# Reading the interface between a minibinder and a DUF2018 protein

The target is a DUF2018 domain-containing protein from an unclassified Arcobacter, and the binder is an 86-residue minibinder.

Target sequence: MPNYEALFEDEDDLFAGTPKSKFLDAIKNANTQIVDEELDRIIEKYAIMELLLSENKGDDFDINRVLEQYSLKNSQQVEEMKKSLYIEFTGEVIQRLDS

Starting binder: SMIIEALAEQIRELIEESAVSDTKTSDAALQEAVRLLQELKKEVKESDADPEEKERELETFIVLQADIVKAVRALKARQKAEAAAQ

Every structure and every effect on binding described here comes from computation rather than experiment.

The starting binder meets the target with two helices. Helix 2 follows the target's N-terminal stretch, past Y4, L7, an acidic loop and F15. Helix 3 shares that stretch and also lies along the target's C-terminal helix, from M81 to D98. Each step makes several mutations in the parent sequence, meaning the best binder so far.

## Charged and polar contacts on both helices

Would you expect Q to D at position 31, K to H at position 41 and R to I at position 73 to push affinity up or down? Far down, by prediction, so the parent sequence stays. The variant cannot be placed reliably on the target. Binder K41 and R73 normally form salt bridges, the first with target E9 and D13 and the second with target E88, so removing their positive charges is a plausible cause.

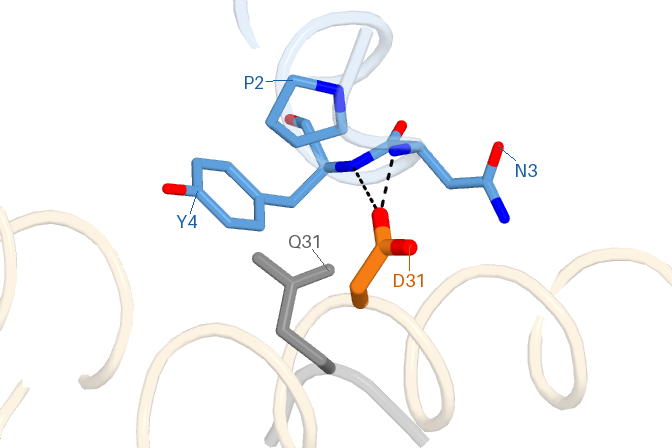
Q to D at position 31 beside target P2, N3 and Y4, with the old side chain gray, the new one orange and target residues blue. Dashes in these pictures mark polar contacts in a single prediction; some don't hold up in repeat predictions, and the text doesn't count them.

Might a variant with D to N at position 27, L to F at position 58, Q to R at position 65 and R to E at position 73 bind more poorly? Yes, much poorer binding is expected, and it is dropped. With no trustworthy complex, only the old contacts offer clues. Binder D27 and Q65 hydrogen-bond to target Y4 and the target's L7 backbone respectively, and a glutamate at 73 could repel target E88.

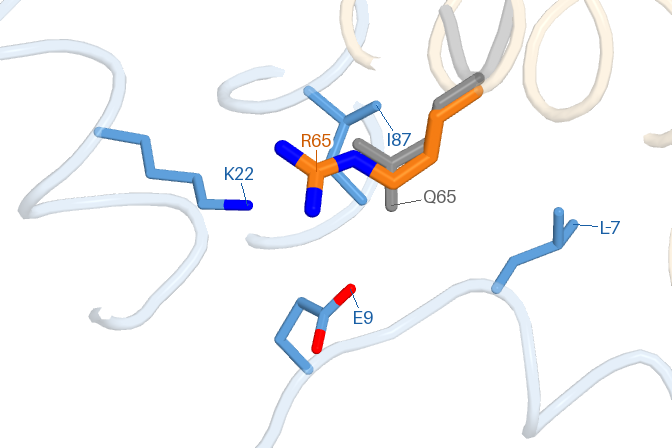
Q to R at position 65, overlaid on the earlier pose, near target L7, E9, K22 and I87.

Do V to I at position 63, I to R at position 68 and R to K at position 73 favour binding or disfavour it? They are predicted to disfavour it strongly and are not kept. How this variant sits is uncertain, but binder I68 ordinarily rests against target L7, a hydrophobic neighbour that probably suits a charged arginine badly.

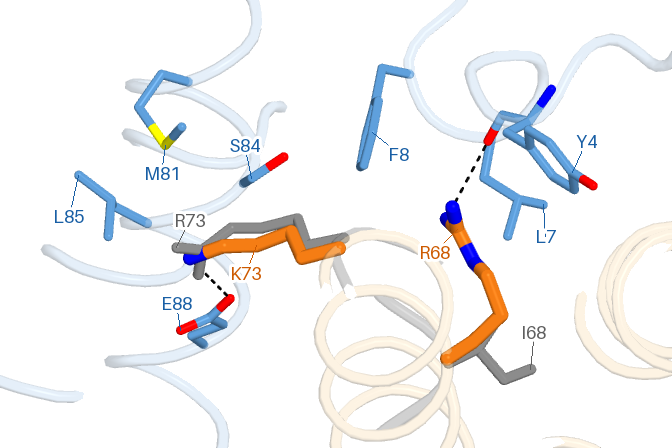
R to K at position 73 and I to R at position 68, with target L7, M81, S84 and E88.

What do K to R at position 45, R to K at position 73 and K to E at position 76 do to affinity? Nothing meaningful; predicted affinity holds steady, and the parent sequence stands. Binder K73 preserves the salt bridge to target E88 and hydrogen-bonds to target S84, suggesting that either positive side chain can serve. Binder R45 trades contact with target F15 for a salt bridge to target D12.

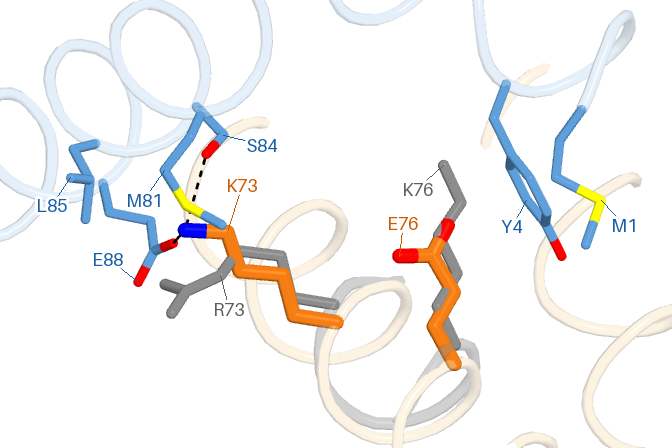
R to K at position 73 and K to E at position 76, with target M1, Y4, S84 and E88.

Are D to W at position 27, K to Y at position 41 and I to V at position 62 together affinity-enhancing, affinity-reducing or affinity-neutral? Sharply affinity-reducing, as computed, so they are discarded. No dependable arrangement emerges. The bulky aromatics probably cannot reproduce the binder's hydrogen bonds to target Y4 or its salt bridges to target E9 and D13.

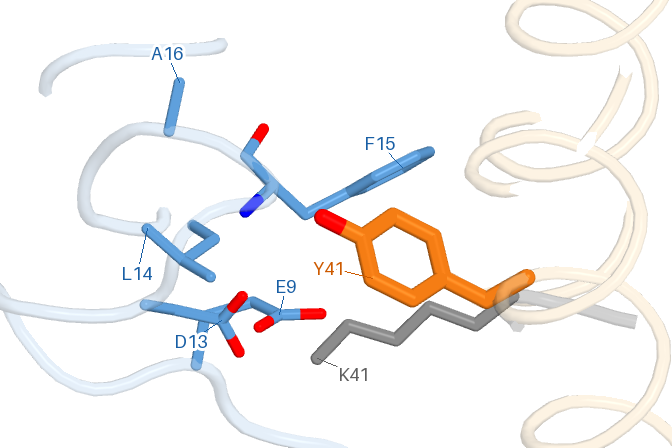
K to Y at position 41, overlaid on the earlier pose, near target E9, D13 and F15.

## The two ends of the interface

In your view, do K to E at position 45 and V to I at position 63 move affinity up or down? Up, in the prediction, and both enter the parent sequence. Binder I63 keeps its contacts with target I94 and Q95, and its extra carbon may fill the space better. Binder E45 still lies against target L14 and F15 but brings a like charge near target D13, so the contacts explain the gain only partly. Elsewhere, binder R73 gains a hydrogen bond to target S84.

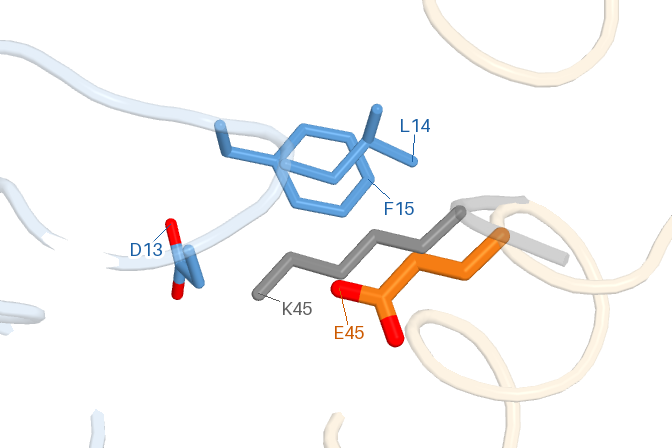
K to E at position 45 beside target D13, L14 and F15.

Should A to V at position 28, D to P at position 50 and E to H at position 59 be expected to weaken binding? No; the variant is predicted to bind better and becomes the parent sequence. Binder E59 sits near the similarly negative target D98, whereas H59 hydrogen-bonds to it and still touches target I94. Relief of repulsion is a likely contribution, although the other two mutations, which make no lasting target contact, could also matter.

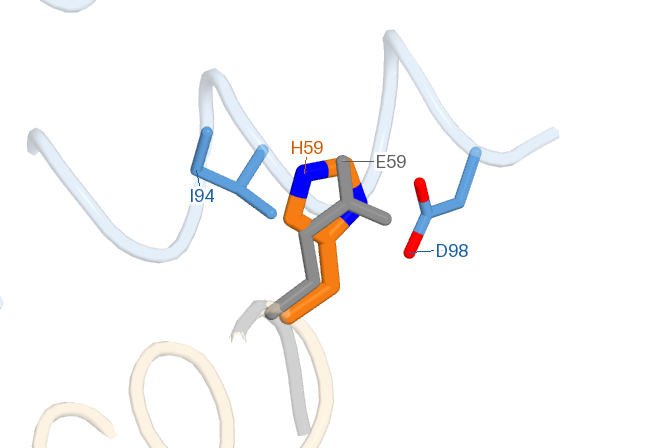
E to H at position 59 beside target I94 and D98.

Is binding favoured or disfavoured by Q to R at position 31, L to I at position 58, A to G at position 66 and I to L at position 68? Favoured, as modelled, and all four are carried forward. Binder R31 reaches target M1 instead of P2 while staying on target Y4, and binder I58 touches target L14 as well as F15. Binder L68 remains on target L7, while the tiny G66 only grazes target I87 and E88. No single mutation can take the credit.

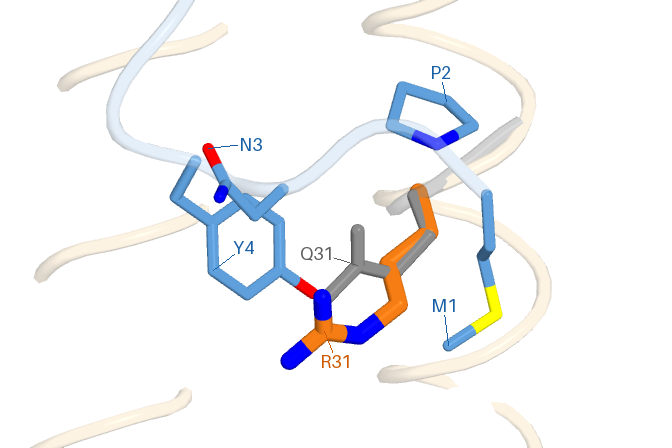
Q to R at position 31 beside target M1, P2, N3 and Y4.

## The acidic loop and the middle of helix 3

How does affinity respond to R to S at position 35, K to A at position 41, K to L at position 70 and V to A at position 72? It is predicted to fall steeply, and the parent sequence stays. Alanine at 41 loses the salt bridge, which in this parent sequence is to target D12, and nearly all contact with target F15. The other three positions keep their partners, making 41 the likeliest source of the loss.

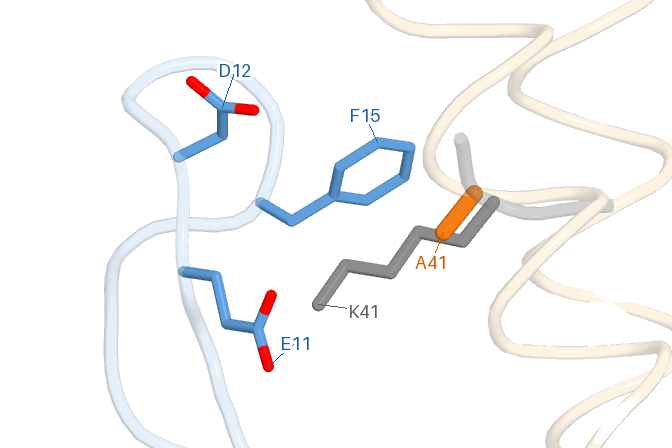
K to A at position 41 beside target E11, D12 and F15.

How would you categorise G to E at position 66, R to T at position 73 and K to V at position 76: enhancing, reducing or neutral? They greatly reduce computed affinity and are rejected. The bound geometry is unresolved, but threonine cannot replace the salt bridge from binder R73 to target E88, and glutamate at 66 would put negative charge near that same acid.

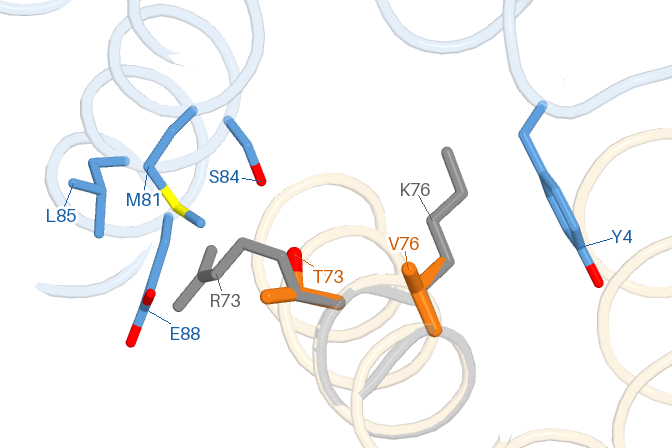
R to T at position 73 and K to V at position 76, overlaid on the earlier pose, with target Y4, M81, S84 and E88.

Which way would you say affinity goes with I to F at position 58, F to W at position 61, G to R at position 66 and L to W at position 68? Down, by prediction, so none is kept. Binder R66 gains a salt bridge to target E92, and binder W68 spreads over target P2, Y4 and L7. Yet target Y4 loses its contacts with binder L30 and V34 and a backbone hydrogen bond with binder D27. The large tryptophan may disturb an existing fit.

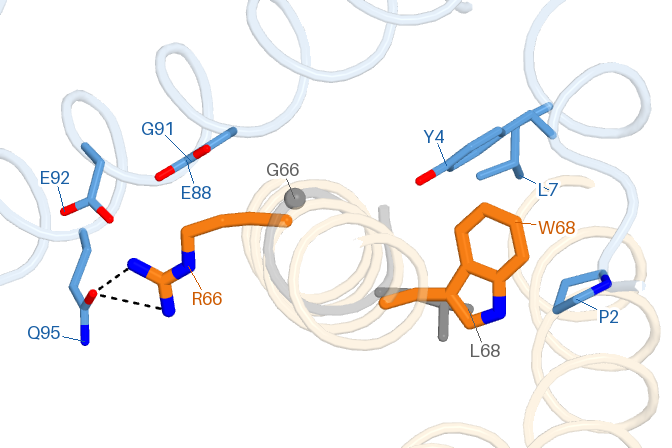
G to R at position 66 and L to W at position 68, with target Y4, L7, E92 and Q95.

Might K to S at position 41, Q to M at position 65 and K to M at position 76 make a poorer binder? Yes, far poorer binding is expected, and the parent sequence is unchanged. Short, neutral serine at 41 lets go of target D12 and F15. Methionine at 65 touches target L7 and I87 but lacks the amide that hydrogen-bonds to the L7 backbone. Either loss could contribute.

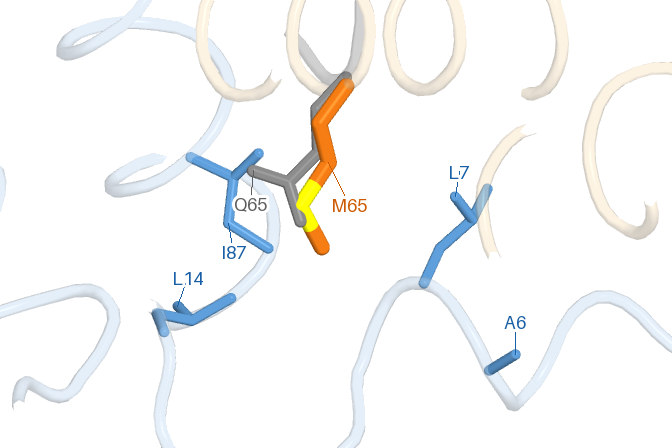
Q to M at position 65 beside target A6, L7, L14 and I87.

## Around target Y4 and L7

Do D to I at position 27, R to Y at position 31 and E to H at position 45 work for binding or against it? Heavily against it, in the model, and they are set aside. Isoleucine gives up the hydrogen bonds from binder D27 to target Y4. The binder also shifts, and its L30 and V34 come away from Y4, suggesting that the aspartate helps hold this region in register.

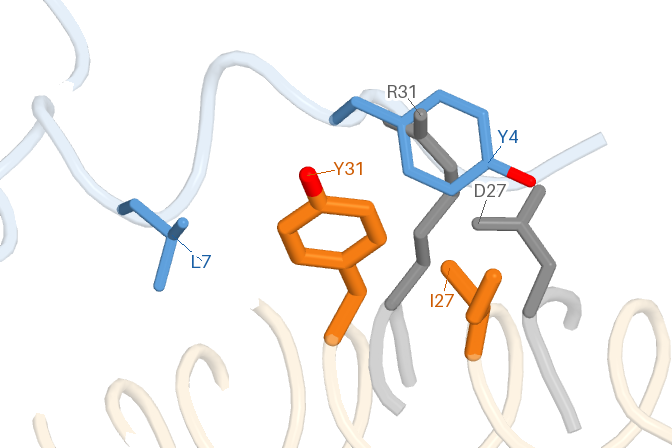
R to Y at position 31 and D to I at position 27 near target Y4 and L7, with the old binder overlaid on the new pose.

What happens to affinity with D to E at position 27, R to H at position 35, V to I at position 44 and I to L at position 62? Predicted affinity drops sharply, so the parent sequence remains. Glutamate at 27 keeps the charge but loses the hydrogen bonds to target Y4, which hints that length matters. Binder H35 also loses target P2, and binder L62 loses target T90, so the cost may be shared.

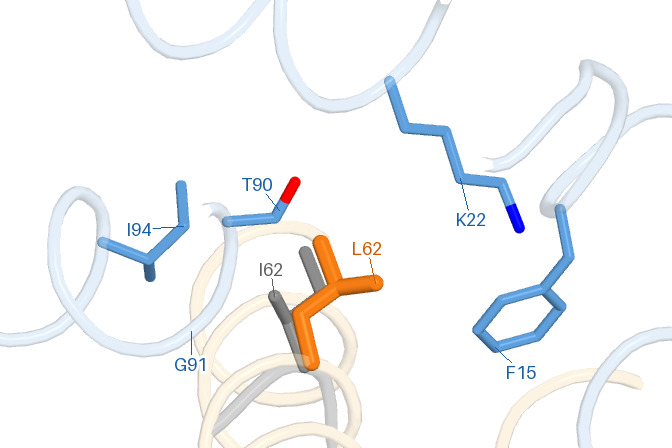
I to L at position 62 beside target F15, T90 and I94.

Would you class R to D at position 31, V to N at position 34, V to T at position 69 and K to Y at position 70 as affinity-enhancing, affinity-reducing or neutral? Affinity-reducing, by prediction, and they are not adopted. The short, polar binder residues D31 and N34 abandon their predecessors' contacts with target M1, Y4 and L7. The unchanged binder D27 also loses its hydrogen bonds to Y4, so those bonds may depend on the surrounding packing.

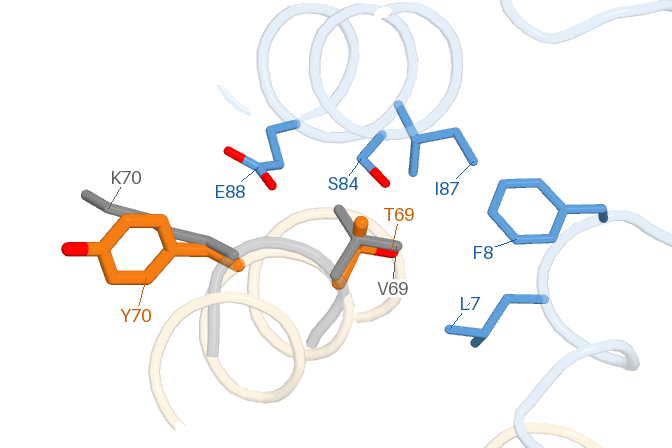
V to T at position 69 and K to Y at position 70, with target L7, S84, I87 and E88.

## Around target E88 and F15

Do you think R to V at position 31, F to I at position 61 and R to Y at position 73 send affinity up or down? A long way down, as computed, and the step is discarded. Tyrosine at 73 touches target M81 and S84 but makes neither arginine's hydrogen bond to S84 nor its salt bridge to target E88. Lost contact between binder V34 and target Y4 may add to the cost.

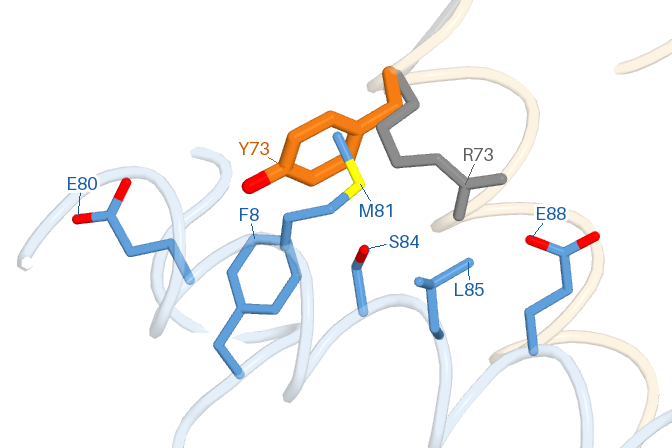
R to Y at position 73 beside target F8, M81, S84 and E88.

Is weaker binding to be expected from V to L at position 34, E to D at position 45 and R to Y at position 73? Yes, much weaker binding is predicted, and the parent sequence holds. There is no convincing placement to inspect. Losing the positive charge opposite target E88 is again a reasonable suspect, though the larger leucine might also crowd target Y4 and L7.

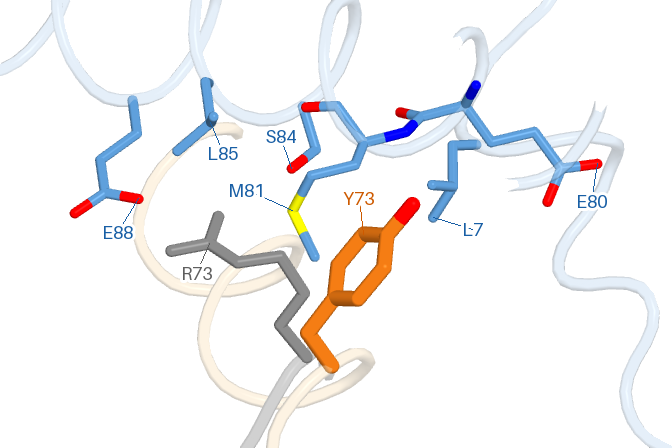
R to Y at position 73 beside target L7, M81, S84 and E88.

Do F to Y at position 61, V to A at position 69 and V to I at position 72 favour binding or disfavour it? Neither, the prediction suggests, so they are not taken up. Binder Y61 stays on target F15, and binder I72 on target Y4. Binder A69 loses target L7 and E88 but gains a backbone hydrogen bond with target S84, which may compensate.

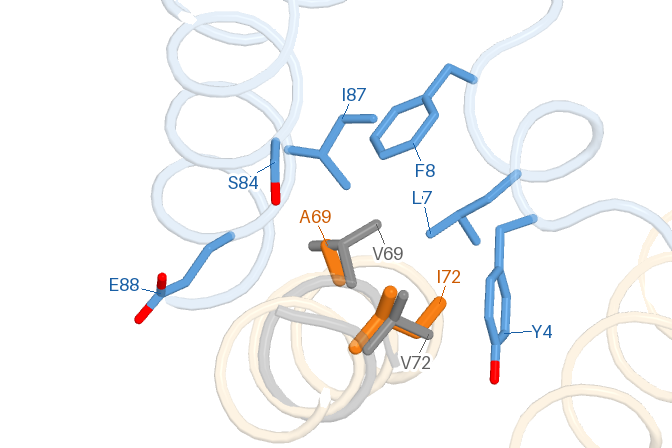
V to A at position 69 and V to I at position 72, with target Y4, L7, S84 and I87.

What do V to L at position 44 and L to V at position 68 do to affinity? Little; modelled affinity is about the same, and the parent sequence is retained. Binder L44 still meets target F15, and binder V68 still meets target L7. Both sites appear to accept modest changes in hydrophobic size.

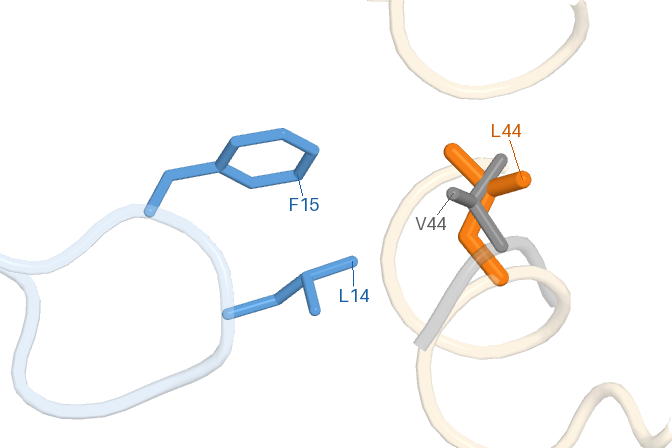
V to L at position 44 beside target L14 and F15.

## The interface as a whole

The best design comes from the step that introduces R31, I58, G66 and L68 into a binder already carrying V28, E45, P50, H59 and I63. It is predicted to bind far better than the start, and its interface is modelled with confidence.

Final binder: SMIIEALAEQIRELIEESAVSDTKTSDVALREAVRLLQELKKEVEESDAPPEEKEREIHTFIILQGDLVKAVRALKARQKAEAAAQ

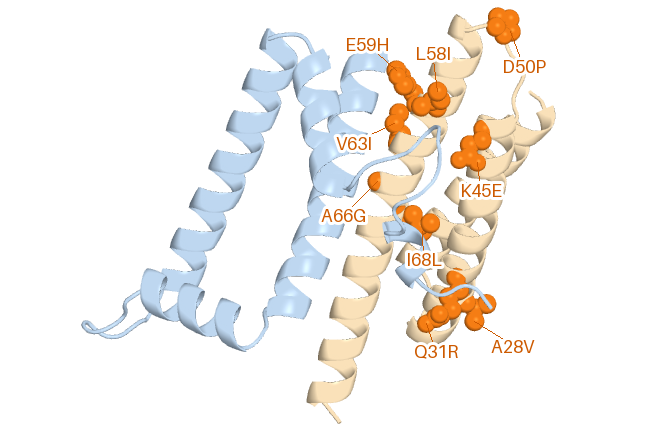
The whole final complex, with the target pale blue, the binder pale orange and side chains that differ from the start shown as orange spheres.

The predictions favour three polar anchors on the binder: aspartate at 27 for target Y4, lysine at 41 for the target's acidic loop, and arginine or lysine at 73 for target E88. Every variant that replaces one of these fares far worse, although always alongside other mutations. More tentatively, they favour glutamine at 65 for the target's L7 backbone and histidine over an acid at 59, opposite target D98.

Between the anchors, the predictions favour well-fitted hydrophobic side chains. Binder positions 30, 34, 68 and 72 cover target Y4 and L7, binder 44, 58 and an aromatic 61 surround target F15, and isoleucines at 62 and 63 meet target I94. They argue against charge or great bulk at 68, large residues at 66, aspartate at 31, and changes that loosen the packing around target Y4.